Tuning an antibody Fv against stage 0 sporulation protein A

The starting design was an antibody Fv whose heavy and light chains lay across a largely helical surface of stage 0 sporulation protein A from Blautia. All structures and outcomes here were computed, and no affinity was measured.

Target: MNTVLLMRKFGITTRYQGYFFLPEAIDLAIKQYGNCMKITKDIYPVISRRYGISTKRIERNIRTVIEKAWENNQALMEEIAGEELTTSPSNGQFIDIVTYWLMEKGGDAYLEESIKDQ

Starting design: VH: EVQLQQSGAELVRPGASVKLSCTASGFTFTSYYMHWVKQRPEQGLEWIGRINPRNGRTRYAPKFQDKATITADTSSNTAYLQLSSLTSEDTAVYYCTRASIAFTGTFDYWGQGTTLTVSS VL: DIQMTQTTSSLSASLGDRVTISCRASQDIYANVNWYQQKPDGTVKLLIYYAKTLESGVPSRFSGSGSGTDYSLTISNLEQEDIATYFCQQYDSYPYTFGGGTKVEIK

Numbering is sequential along each chain. H: and L: mark the antibody chains, and unprefixed residues belong to the target. CDR-H3 sat centrally, spanning Asn2 to Val4 and the helix bearing Glu24 and Asp27. CDR-H2 reached Met103, Asp108 and Glu112, while the light chain covered Arg8, Tyr19, Phe20 and Tyr51. Each trial mutated the best design so far, called the parent.

Trial 1 combined H:p.Arg54Asp and H:p.Phe103Tyr. The arginine had hydrogen-bonded to the Met103 backbone, and the phenylalanine had packed against Val4, Pro23, Glu24 and Asp27. The prediction was that binding weakened greatly. No reliable pose emerged; a new negative charge near an acidic surface or a crowded hydroxyl might have been responsible.

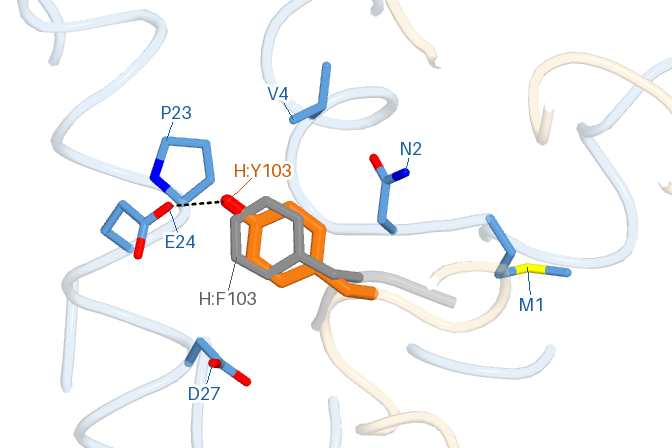
H:p.Phe103Tyr is shown near Val4, Pro23, Glu24 and Asp27, with the old side chain gray, the new orange and the target blue. The close-ups each come from a single predicted structure, whose polar contacts are dashed; the text goes by what most predictions agree on, which may be fewer bonds.

Trial 2 paired H:p.Ser100Gly, at a serine bonded to Asp27, with L:p.Tyr50His, at a ring resting on Val4, Tyr19, Phe20 and Pro23. The pair was predicted to weaken binding to the target sharply. The variant could not be placed with confidence, perhaps because glycine lacks the hydroxyl and histidine covers less hydrophobic surface.

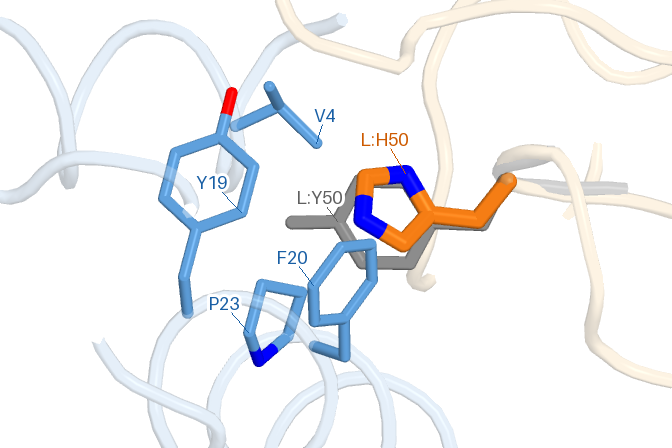
L:p.Tyr50His is laid onto the parent's pose beside Val4, Tyr19, Phe20 and Pro23.

Trial 3 introduced L:p.Asp92Ser and L:p.Tyr94Leu. The aspartate had formed a salt bridge with Arg8, and the tyrosine had touched Glu112, Ile115 and Gln118. The computed call was that binding went up, and both mutations were kept. Leucine packed on Glu112, serine grazed Ile115, and H:Ser31 and H:Tyr32 gained contacts with Ile30 and Lys31. Smaller CDR-L3 side chains may have let the heavy chain settle closer.

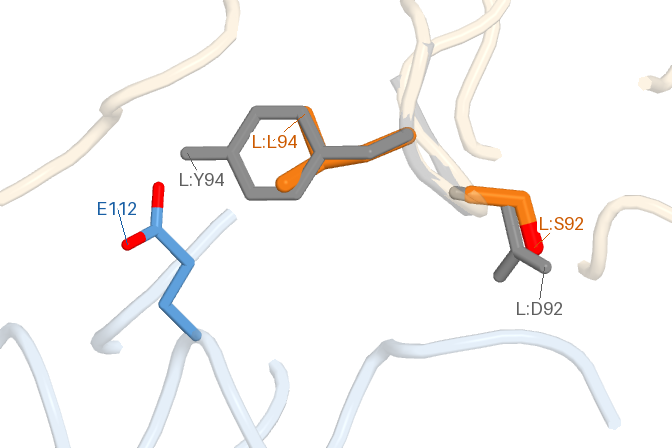
L:p.Tyr94Leu and L:p.Asp92Ser are shown with Glu112, the parent laid onto the variant's pose.

Trial 4 made H:p.Thr104Ser and L:p.Tyr91Arg, whose original residues had bonded to Asn2 and packed on Met1, respectively. Predicted affinity stood above that of the parent, and this variant replaced it. The pose shifted: serine hydrogen-bonded to the Met1 and Asn2 backbone, while arginine only brushed the target. Losing threonine's methyl plausibly made room for the target's N-terminus.

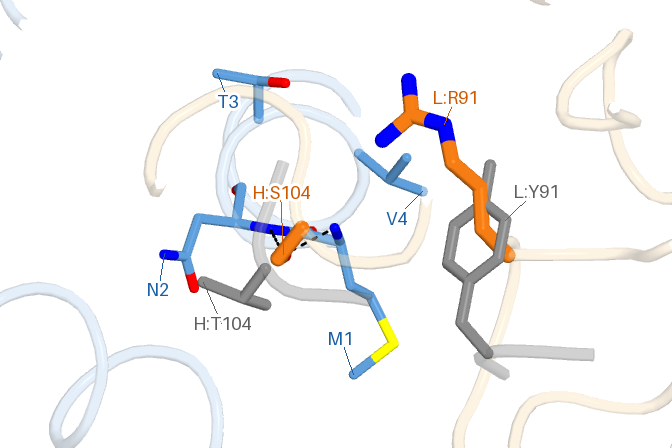
H:p.Thr104Ser and L:p.Tyr91Arg are shown with Met1, Asn2, Thr3 and Val4.

Trial 5 coupled the reversion H:p.Ser104Thr with L:p.Tyr96Arg, at two residues that had both touched Met1. The expectation from modelling was that binding fell steeply. No dependable pose was found. Arginine may have suited a methionine neighbor poorly, although the restored methyl could also have interfered.

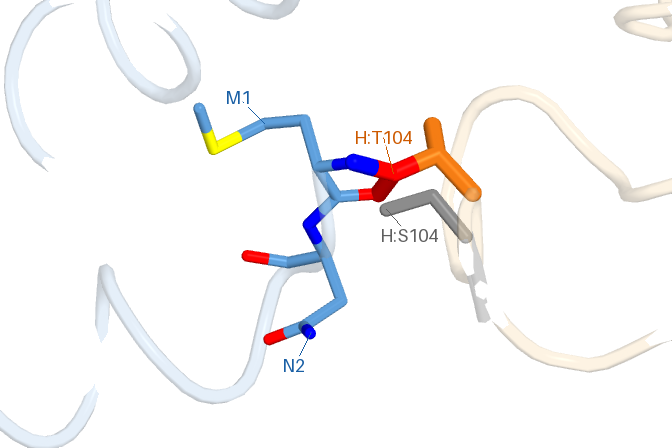
H:p.Ser104Thr is shown beside Met1 and Asn2.

Trial 6 tested H:p.Phe103Val and L:p.Tyr96Lys, replacing one ring on Pro23, Glu24 and Asp27 and another on Met1. Together they were predicted to weaken binding severely. The pose was again uncertain. Valine probably covered too little of the helix, or lysine put a charge where nonpolar packing was needed.

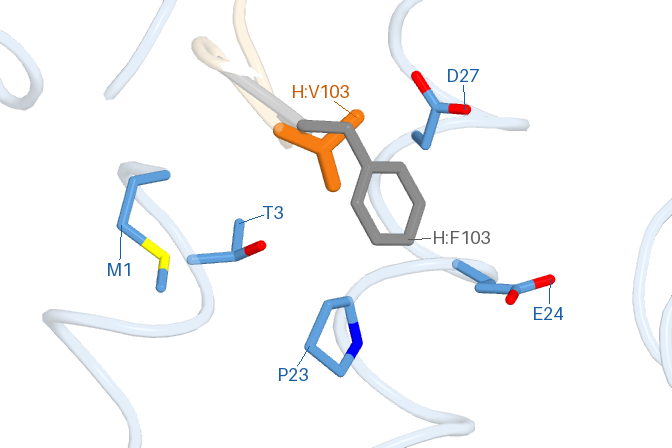
H:p.Phe103Val is shown with Met1, Thr3, Pro23, Glu24 and Asp27.

Trial 7 joined L:p.Tyr49Asp to L:p.Ser92Gly. The framework tyrosine had bonded to Glu24 and Arg50, and the serine by now bonded to Arg8. The modelled call put binding far down. Aspartate scarcely reached Arg50 and lost Glu24, which likely repelled it. Glycine kept only a backbone bond to Arg8, and H:Ser104 lost part of its hold on the N-terminus.

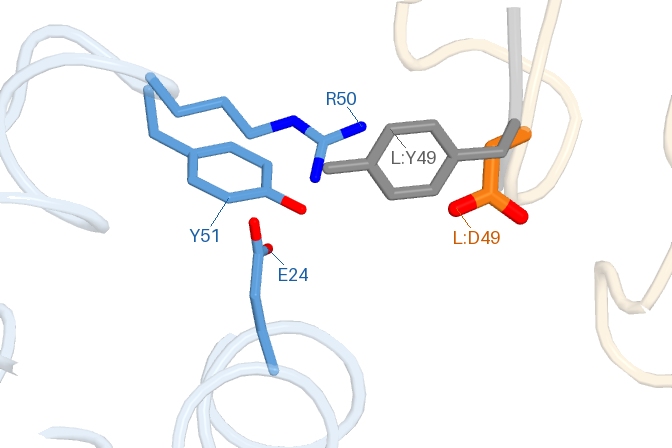
L:p.Tyr49Asp is shown with Glu24, Arg50 and Tyr51.

Trial 8 changed two neighbors of Met1 through H:p.Ser104Tyr and L:p.Tyr96Leu. Computed affinity stood far below the parent's. The new tyrosine kept the backbone pairing and packing with Met1 but lacked serine's other hydrogen bonds, and leucine made only glancing contact. Both changes probably loosened the fit around the N-terminus.

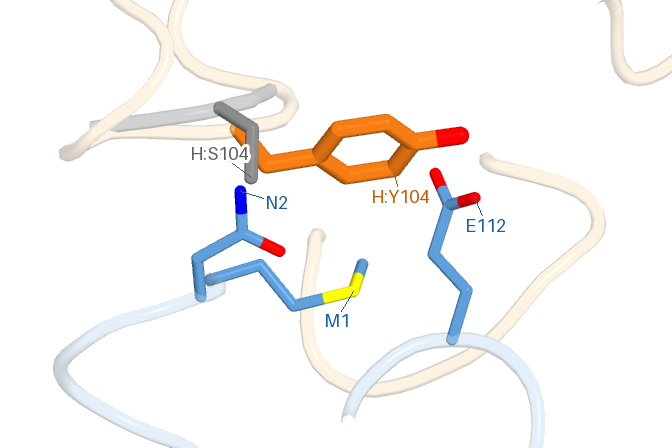
H:p.Ser104Tyr is shown with Met1, Asn2 and Glu112.

Trial 9 applied H:p.Ser31His, where serine had bonded to the Ile30 backbone, and H:p.Phe103Trp, at the ring on Pro23, Glu24 and Asp27. The prediction was that binding became much weaker. No convincing pose resulted, so crowding by either larger side chain remained a conjecture.

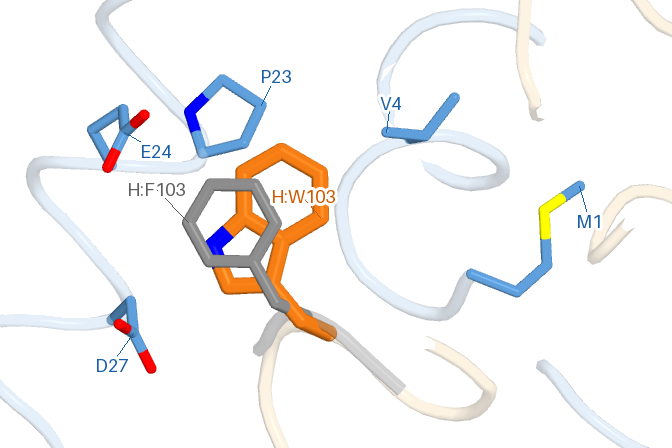
H:p.Phe103Trp is shown with Met1, Val4, Pro23, Glu24 and Asp27.

Trial 10 combined L:p.Tyr49Glu, at the contact with Glu24 and Arg50, and L:p.Leu94Val, at a leucine that had come to rest on Met1. These were predicted to weaken binding to the target markedly. Glutamate formed a salt bridge with Arg50 but abandoned Glu24, and valine made no lasting contact. The ion pair apparently could not repay the lost packing.

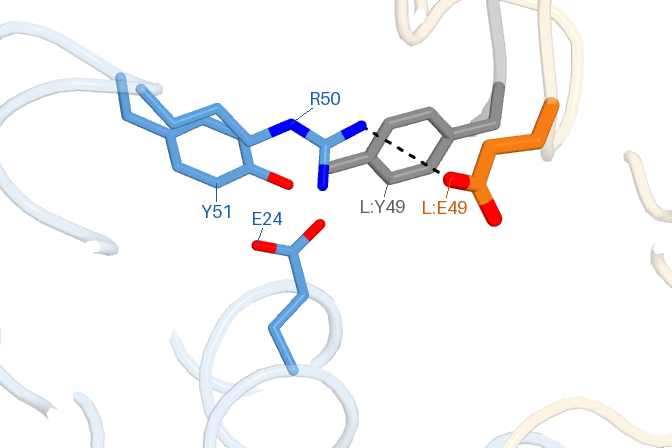
L:p.Tyr49Glu is shown with Glu24, Arg50 and Tyr51.

Trial 11 brought H:p.Ser104Arg and L:p.Leu94Gln to two residues that had packed on Met1. The computed call was a large drop in binding. No trustworthy pose emerged. Arginine may have been too bulky for serine's place, or glutamine too polar for leucine's.

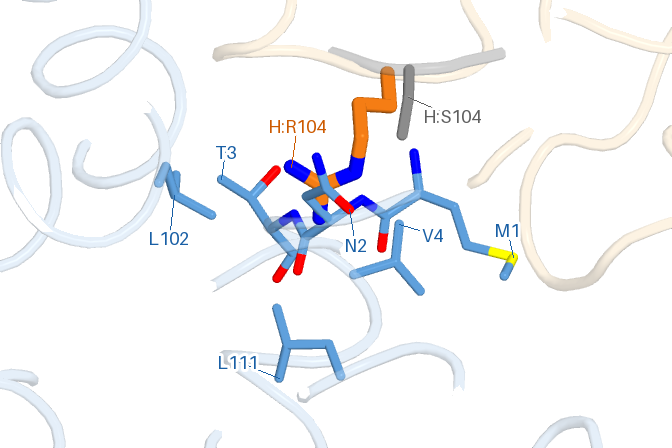
H:p.Ser104Arg is laid onto the parent's pose among Met1 to Val4, Leu102 and Leu111.

Trial 12 paired L:p.Thr53Ile with L:p.Ser92Asn. The threonine had packed on Arg50 and Tyr51 and bonded to the latter, while the serine had bonded to Arg8. Predicted affinity rose above the parent's, and both mutations were carried forward. Isoleucine packed on Tyr51, and asparagine retained a bond to Arg8. A nonpolar side chain may have suited the aromatic ring better, though the contacts alone did not explain the gain.

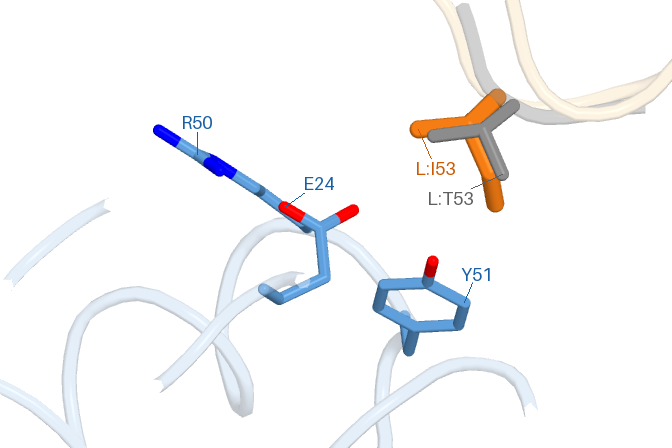
L:p.Thr53Ile is shown with Glu24, Arg50 and Tyr51.

Trial 13 introduced H:p.Asn52Lys, at a hydrogen bond to Asp108, and L:p.Tyr50Val, at a ring against Phe20. The model's estimate was that binding weakened greatly. Lysine gained a salt bridge to Asp108, but valine touched Val4 instead of Phe20, and CDR-L1 lost contacts with Tyr19 and Phe20. Uncovering that aromatic patch probably outweighed the new charge pairing.

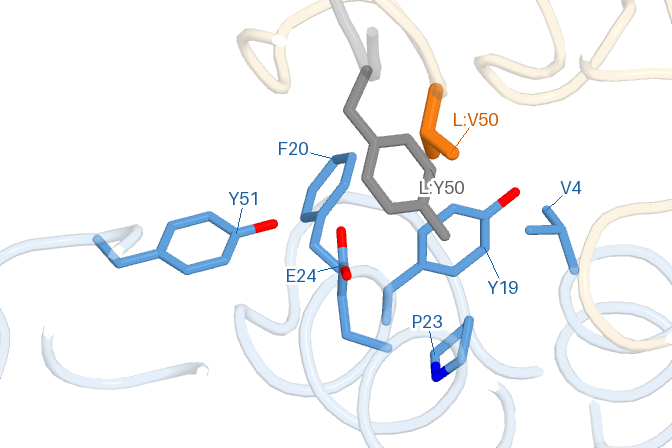
L:p.Tyr50Val is shown with Val4, Tyr19, Phe20, Pro23, Glu24 and Tyr51.

Trial 14 restored two starting residues through L:p.Arg91Tyr and L:p.Asn92Asp. The arginine had skimmed Met1, Thr3 and Val4, and the asparagine had bonded to Arg8. The pair was predicted to leave binding about unchanged, and the parent was retained. Tyrosine packed on Val4 and aspartate regained the Arg8 salt bridge, but CDR-H1 lost Ile30 and Lys31, perhaps cancelling the benefit.

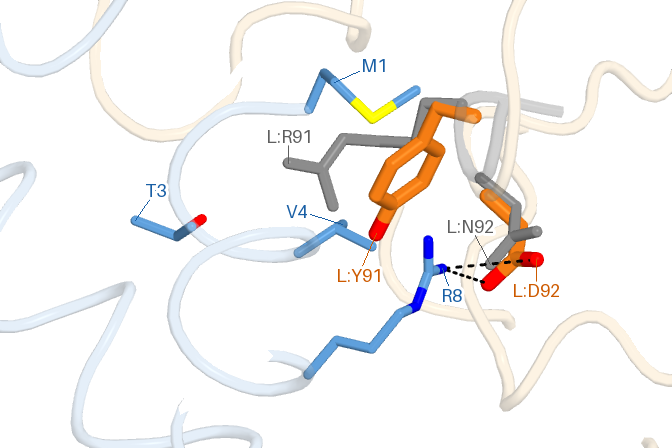
L:p.Asn92Asp and L:p.Arg91Tyr are shown with Met1, Thr3, Val4 and Arg8.

The best design came from trial 12, with a confidently modelled interface and predicted binding far above the start. It carried H:p.Thr104Ser, L:p.Thr53Ile, L:p.Tyr91Arg, L:p.Asp92Asn and L:p.Tyr94Leu.

Final design: VH: EVQLQQSGAELVRPGASVKLSCTASGFTFTSYYMHWVKQRPEQGLEWIGRINPRNGRTRYAPKFQDKATITADTSSNTAYLQLSSLTSEDTAVYYCTRASIAFSGTFDYWGQGTTLTVSS VL: DIQMTQTTSSLSASLGDRVTISCRASQDIYANVNWYQQKPDGTVKLLIYYAKILESGVPSRFSGSGSGTDYSLTISNLEQEDIATYFCQQRNSLPYTFGGGTKVEIK

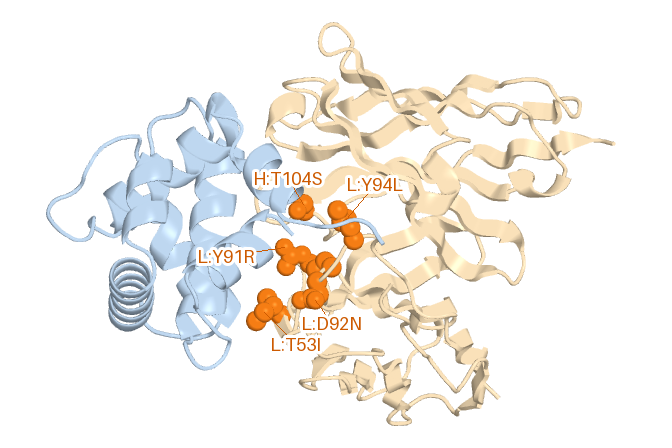
The final complex is shown with the target pale blue, the binder pale orange and side chains differing from the start as orange spheres.

Because mutations came in pairs, no single position's contribution was isolated. The predictions favored enclosing the target's N-terminus with a small hydrogen-bonding H:Ser104, flanked by L:Leu94 and L:Tyr96 on Met1. They favored keeping the rings of H:Phe103 on the Pro23 to Asp27 stretch, L:Tyr49 on Glu24 and L:Tyr50 on Phe20, with nonpolar L:Ile53 against Tyr51. Polar contacts from H:Ser31, H:Asn52, H:Arg54 and H:Ser100 completed the interface, while L:91 and L:92 tolerated more than one combination. The predictions disfavored bulk at H:104, positive charge at L:96, acids at L:49, and giving up aromatic packing even where a salt bridge was gained.